User: What chemical problem does this site on the DUF6968 domain-containing protein from Sphingomonadales pose?

The target sequence is: MKTPSDVGDIVASRIFDREDGKVSLSFHKPGPYPDPELDADPDDPPWRCFYTIAFPDGETKRSYSVGIDSIQALLLAFAGAMQALQYVGDGTPTRRPPLQWLGEDDLGLSIRHFE

The starting nanobody is: QVQLQESGGGLVQAGGSLRLSCAASGGKRRIYAMAWFRQAPGKAREFAAGILWGGDYTDYEDSVKGRFTISRDNAKNTMYLQMNSLKPEDTAVYYCAATTRFLVLGLSKEEKYDYWGKGTQVTVSS

Co-folded model of the target and the binder:
Amino acid sequence: MKTPSDVGDIVASRIFDREDGKVSLSFHKPGPYPDPELDADPDDPPWRCFYTIAFPDGETKRSYSVGIDSIQALLLAFAGAMQALQYVGDGTPTRRPPLQWLGEDDLGLSIRHFE
Amino acid sequence: QVQLQESGGGLVQAGGSLRLSCAASGGKRRIYAMAWFRQAPGKAREFAAGILWGGDYTDYEDSVKGRFTISRDNAKNTMYLQMNSLKPEDTAVYYCAATTRFLVLGLSKEEKYDYWGKGTQVTVSS
């Protein structure tokens, strides 16, 4: 990561439909996420994948997931994003209004059948 | 080395609520996930809820979905479990667990957690 605030280039995105408008989701290029005080191996830091969501009411959300490599960071970001699309916060979560993709309730972010 | 301290357990009537806390201290390693496990008398310890320490992902055992809510406060290094609509079947010792190792999805696997609290008793009377 070259700067502290740099979330990386967008590498994938999707637009969902909601009653009040469009919801956009972007995944950003995973990058190394070093912390010399906490890393067990400074030559093999964990990886971070940011994702961003924009809602029709003007709310935006930026979050990330951490993995052992770029693939795991991305897979965990899919899981985190799927929950963030459906719920507000991680505490006492309030369910967000329902979304559709291609007219379906399945948002297409699950990879269960590849097991 | 990470130390975990649970609090908030007690006796409550069925239908009532409790909030458990688990404070983490002493560690100089990244925590990647934390979870609550519970053990009823005479039964194996089972997963109740888990949370990644970054991002938005949580997971729940089916029997507690909709009644329990896991959350975290990263500034206080503390995880919470809000337990509503409690049933006598929820009676158990509740253990806080944490891992400093990376996880594949599936926060429910007990063997992935390296650090454990001493547990706090929750008793739900009928």
């Amino acid at each position: 990561m070259k700067t502290p605030s740099d979330v990386g280039d967008i590498v994938a995105s999707r637009i969902f439909d909601r009653e009040d408008g469009k919801v956009s989701l972007s995944f950003h290029k995973p990058g190394p996420y070093p912390d010399p005080e906490l890393d067990a191996d400074p030559d093999d830091p964990p990886w971070r994948c940011f994702y961003t969501i924009a809602f029709p009411d003007g709310e935006t959300k930026r979050s990330y997931s951490v993995g052992i490599d770029s693939i795991q960071a991305l897979l965990l970001a899919f899981a985190g994003a799927m929950q963030a699309l459906q719920y507000v916060g991680d505490g006492t979560p309030t369910r967000r209004p329902p979304l559709q993709w291609l007219g379906e309730d399945d948002l297409g972010l699950s990879i269960r059948h590849f097991e | 080395q990470v130390q975990l301290q649970e609090s908030g357990g007690g006796l409550v009537q069925a239908g009532g609520s409790l909030r458990l806390s688990c404070a983490a201290s002493g560690g100089k390693r990244r925590i990647y996930a934390m979870a609550w496990f519970r053990q009823a008398p005479g039964k194996a310890r089972e997963f109740a809820a888990g949370i990644l320490w970054g991002g938005d992902y949580t997971d729940y055992e089916d029997s507690v979905k909709g009644r329990f809510t896991i959350s975290r406060d990263n500034a206080k290094n503390t995880m919470y479990l809000q337990m509503n609509s409690l049933k006598p079947e929820d009676t158990a010792v509740y253990y806080c667990a944490a891992t400093t190792r990376f996880l594949v999805l599936g926060l429910s696997k007990e063997e992935k957690y390296d650090y454990w609290g001493k547990g706090t008793q929750v008793t739900v009377s009928s």

Expert: A binder has to cover nonpolar patches on a helix and neighboring strands while accommodating the polar groups among them and an acidic loop alongside. All structures here are models, and every effect on binding is calculated rather than measured. Numbering runs sequentially along each chain, not by an antibody scheme.

User: What does D56Y do in CDR2?

Expert: Computed binding goes down. The binder's D56 forms a salt bridge with target K61 and hydrogen bonds to Y51 and S63. Tyrosine lacks that charge, and the candidate has no reliable placement, so the edit is dropped.

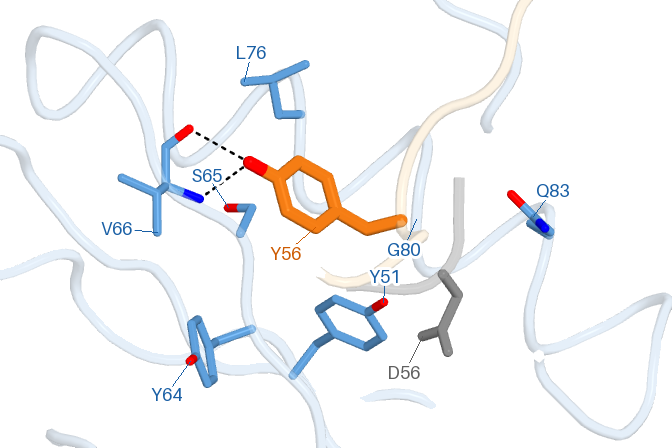
D56Y near target Y51, S65 and G80, with the old side chain gray, the new one orange and target residues blue. Each close-up shows one of several predicted models, with close polar atoms joined by dashes; the description keeps to bonds found in a majority of the models.

User: And Y57F, next door?

Expert: Predicted affinity is essentially unchanged. Either ring rests against A79 on the target's helix, suggesting the hydroxyl contributes little. The starting design remains the current lead.

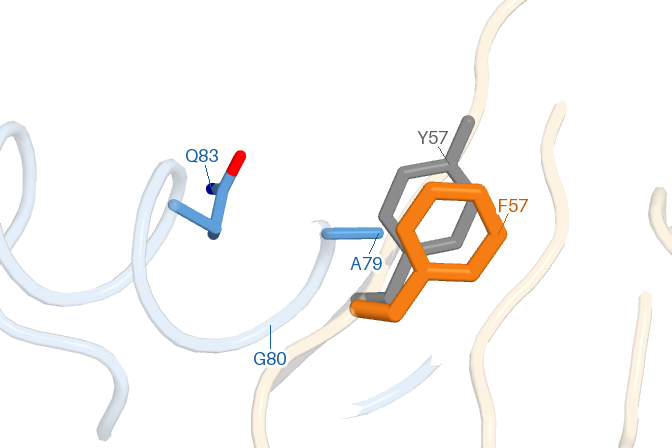
Y57F beside target A79, G80 and Q83.

User: What about Y57G?

Expert: This is expected to reduce affinity sharply, and is discarded. Glycine removes the side chain touching target A79, and the binding mode becomes uncertain. Lost contact or a looser CDR2 backbone could be responsible.

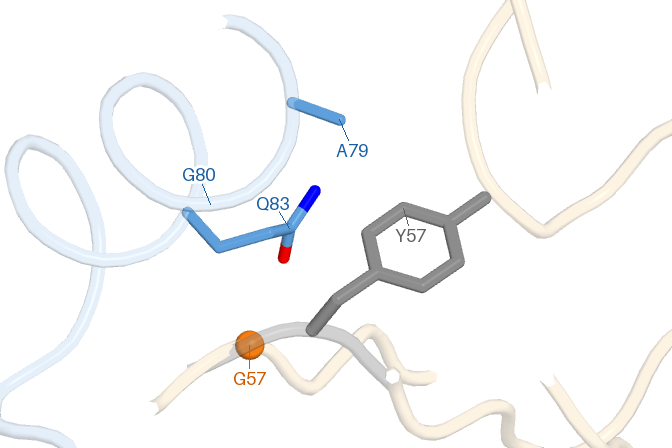
Y57G with target A79, G80 and Q83.

User: How does W53L in CDR2 fare?

Expert: Computed binding goes up, making this candidate the current lead. The tryptophan has no consistent target contact, whereas leucine meets V66 on a target strand. A smaller side chain may fit this surface more easily.

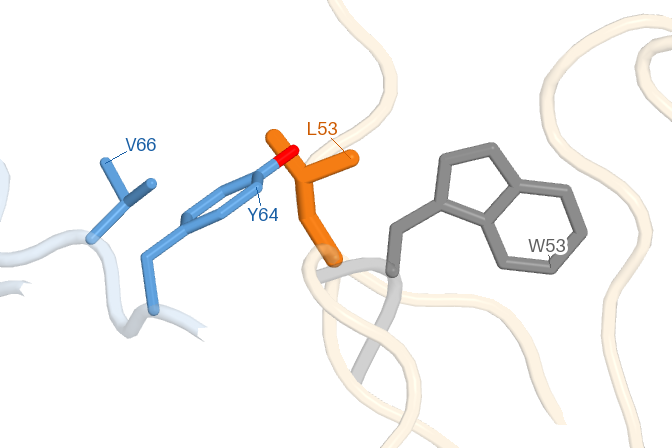
W53L near target Y64 and V66.

User: What happens with D56Q?

Expert: Computed binding drops steeply, so D56 stays. Glutamine can hydrogen-bond, but it is longer and cannot form the salt bridge to target K61, and the models give no dependable arrangement. Both replacements point to a need for the short carboxylate.

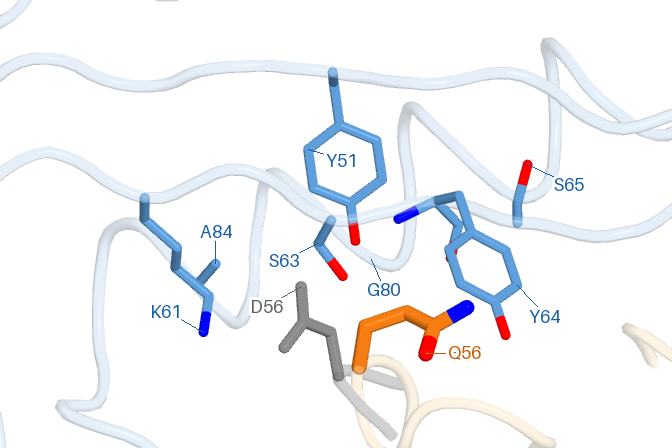
D56Q, laid onto the earlier design's pose, with target Y51, K61 and S63.

User: Moving to CDR1, what about Y32W?

Expert: Expected affinity holds about level, and the edit is not kept. Tryptophan retains the contact with target V66 and reaches G67, but binder R30 loses its contacts with target Y33 and L38. Gains and losses may cancel.

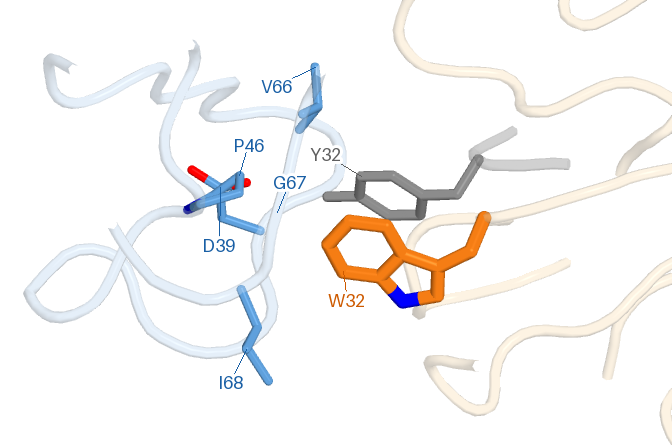
Y32W near target P46, V66 and G67.

User: What does F102L do in CDR3?

Expert: It is expected to enhance affinity greatly, and joins the current lead. Phenylalanine lies against target V66, G67 and I68; leucine touches P46 and I68, perhaps suiting that nonpolar patch better. CDR1 also rearranges, with binder R29 reaching target E37 and R30 trading L38 and D39 for P34 and D35, so the benefit may not be purely local.

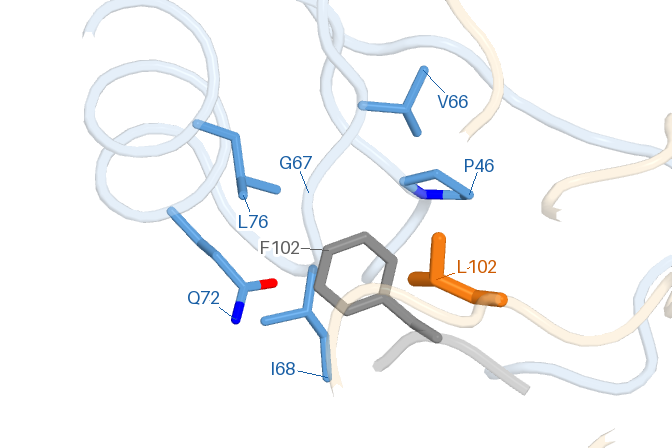
F102L among target P46, V66, G67 and I68.

User: And L102H at the same position?

Expert: Computed binding falls a long way, so leucine stays. Histidine hydrogen-bonds to target Q72 and the I68 backbone, but gives up P46 as the nanobody shifts and CDR1 loses contacts. The new bonds apparently cannot make up for leucine's nonpolar fit.

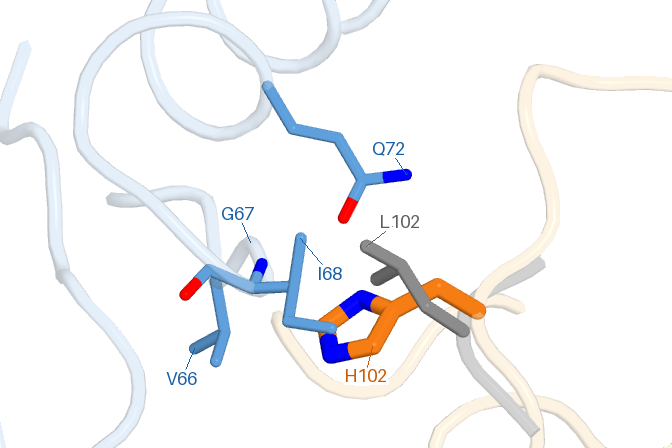
L102H with target G67, I68 and Q72, the old binder laid onto the new pose.

User: How about T58I in CDR2?

Expert: A large reduction in affinity is predicted, and the edit is set aside. Threonine hydrogen-bonds to target Q83, while the bulkier isoleucine only leans on it. The binder repositions, and its R30 loses the bonds to the target's Y33 and P34 backbone.

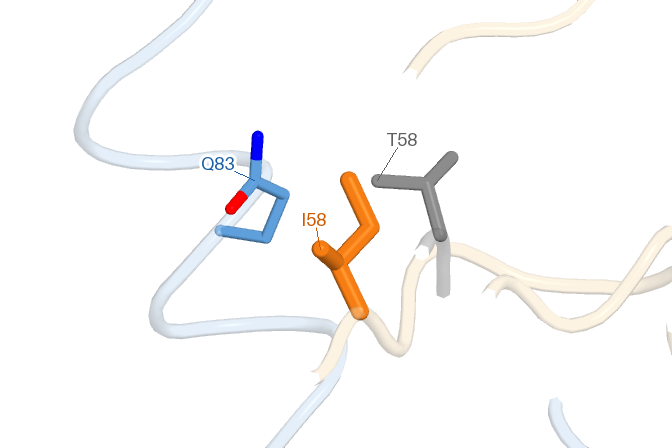
T58I next to target Q83.

User: What comes of Y57N?

Expert: Computed binding rises, and the current lead takes this edit. Tyrosine rests on target L76 and A79; asparagine still touches L76 and hydrogen-bonds to its backbone and to S65. Linking helix and strand, which glycine has no side chain to do, plausibly outweighs losing the contacts of binder L53 with target V66 and binder T58 with target Q83.

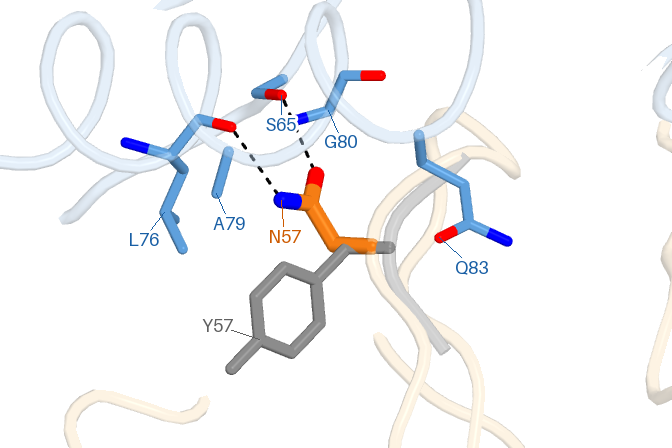
Y57N near target S65, L76 and A79.

User: What is the effect of M34A in CDR1?

Expert: It is expected to reduce affinity, so methionine is retained. Neither residue consistently touches the target, so direct contacts don't explain this. The position usually faces a nanobody's core, and shrinking it may unsettle CDR1, whose R29 and R30 do change partners.

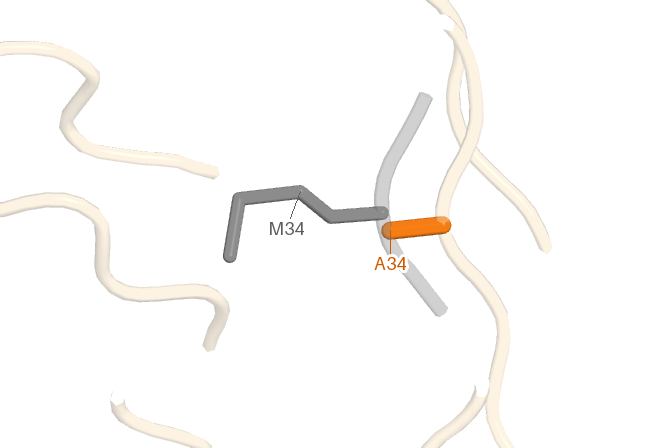
M34A, with no target residue close enough to be drawn.

User: And G54M in CDR2?

Expert: Computed binding goes down heavily, and glycine stays. It only grazes target Y64, whereas methionine contacts L38, Y64 and V66. The nanobody moves and its R30 leaves target Y33, suggesting that the added bulk displaces a better arrangement.

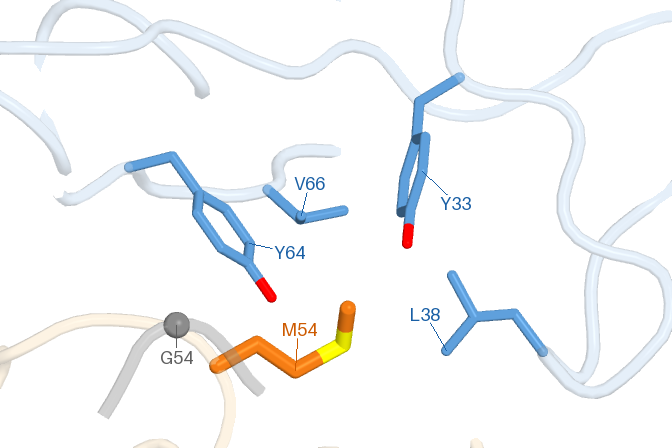
G54M among target Y33, L38, Y64 and V66.

User: What about L52M, also in CDR2?

Expert: Predicted affinity hardly moves. Both side chains give target L76 a nonpolar partner of similar size, and the current lead keeps leucine.

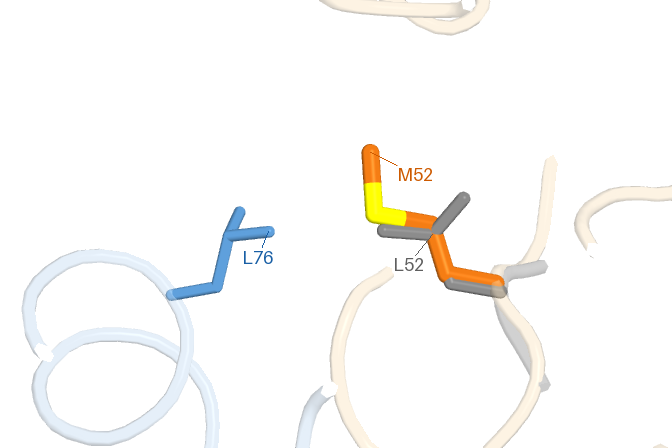
L52M beside target L76.

User: How does T58H fare?

Expert: This is expected to reduce affinity substantially, and is not adopted. Histidine presses against target Q83, and binder R30 again loses its bonds to the target's loop backbone. Threonine only brushes Q83 in the current lead, so bulk explains both replacements better than a missing hydrogen bond does.

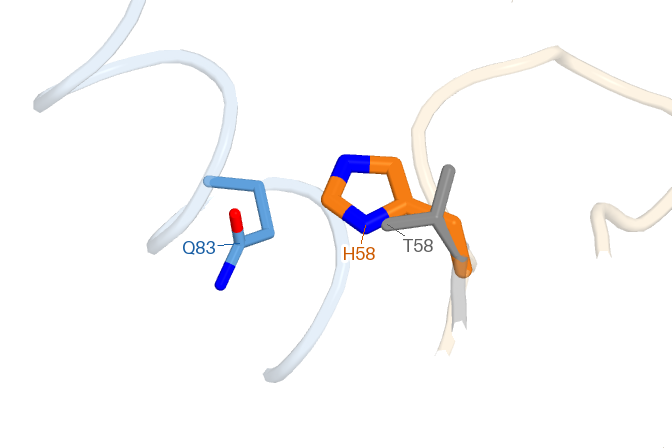
T58H next to target Q83.

User: What does Y32R do?

Expert: Computed binding plunges, so tyrosine remains. In the current lead it hydrogen-bonds to target D35 and lies against P46 and V66. Arginine might seem suited to the acidic loop, but this candidate cannot be placed with confidence. Since tryptophan is tolerated, an aromatic ring probably matters here.

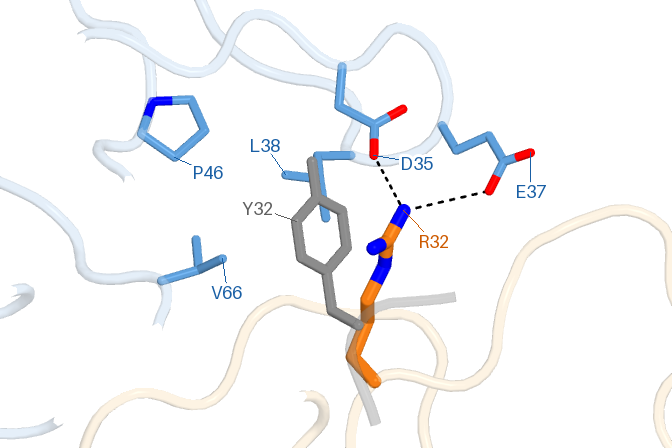
Y32R near target D35, E37, P46 and V66.

User: And L53E?

Expert: Computed binding stays about the same, and the edit is not carried forward. Leucine now touches target Y64; glutamate contacts both Y64 and Y33 and hydrogen-bonds to each. Those bonds may just repay the cost of taking its charge out of water.

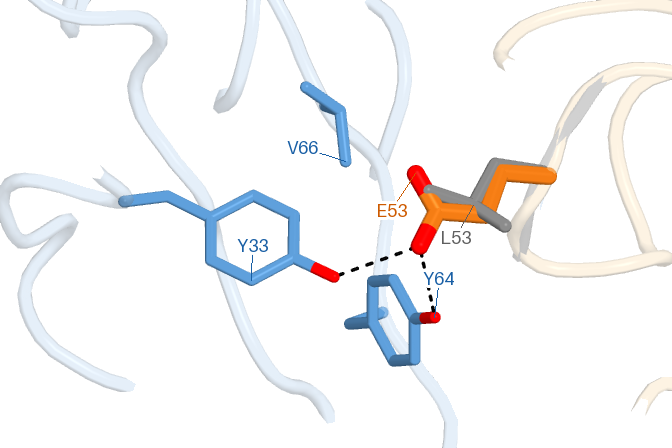
L53E with target Y33, Y64 and V66.

User: Which design comes out best overall?

Expert: The one carrying W53L, F102L and Y57N. Its predicted affinity is far above the starting design's, and its interface is modelled with confidence.

Its sequence is: QVQLQESGGGLVQAGGSLRLSCAASGGKRRIYAMAWFRQAPGKAREFAAGILLGGDNTDYEDSVKGRFTISRDNAKNTMYLQMNSLKPEDTAVYYCAATTRLLVLGLSKEEKYDYWGKGTQVTVSS

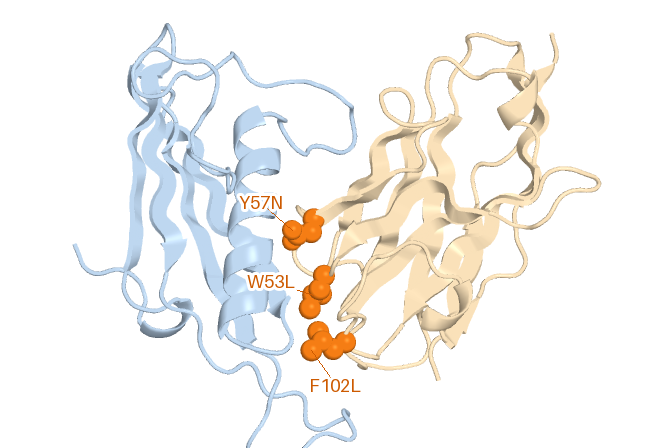
The final complex, with the target pale blue, the binder pale orange and side chains that differ from the start as orange spheres.

User: So what does this target want from a binder?

Expert: The predictions favor a CDR2 with short polar anchors: aspartate at 56 for target K61, Y51 and S63, and asparagine at 57 for S65 and the L76 backbone. Around them, they prefer leucine or methionine at 52 against target L76, a medium-sized residue such as leucine or glutamate at 53, glycine at 54 and threonine at 58.

In CDR3, they favor leucine at 102 against target P46 and I68. In CDR1, they support an aromatic ring at 32 and methionine at 34. Binder R29 and R30 meet the target's acidic loop, V104 bonds through its backbone to target Q72, and framework T69 touches target G91 and T92, though none of these is edited.

The predictions argue against neutralizing 56, emptying 57, enlarging 54 or 58, shrinking 34, or placing arginine at 32 or histidine at 102. Extra local contacts are a poor guide when they come with a shift of the whole nanobody.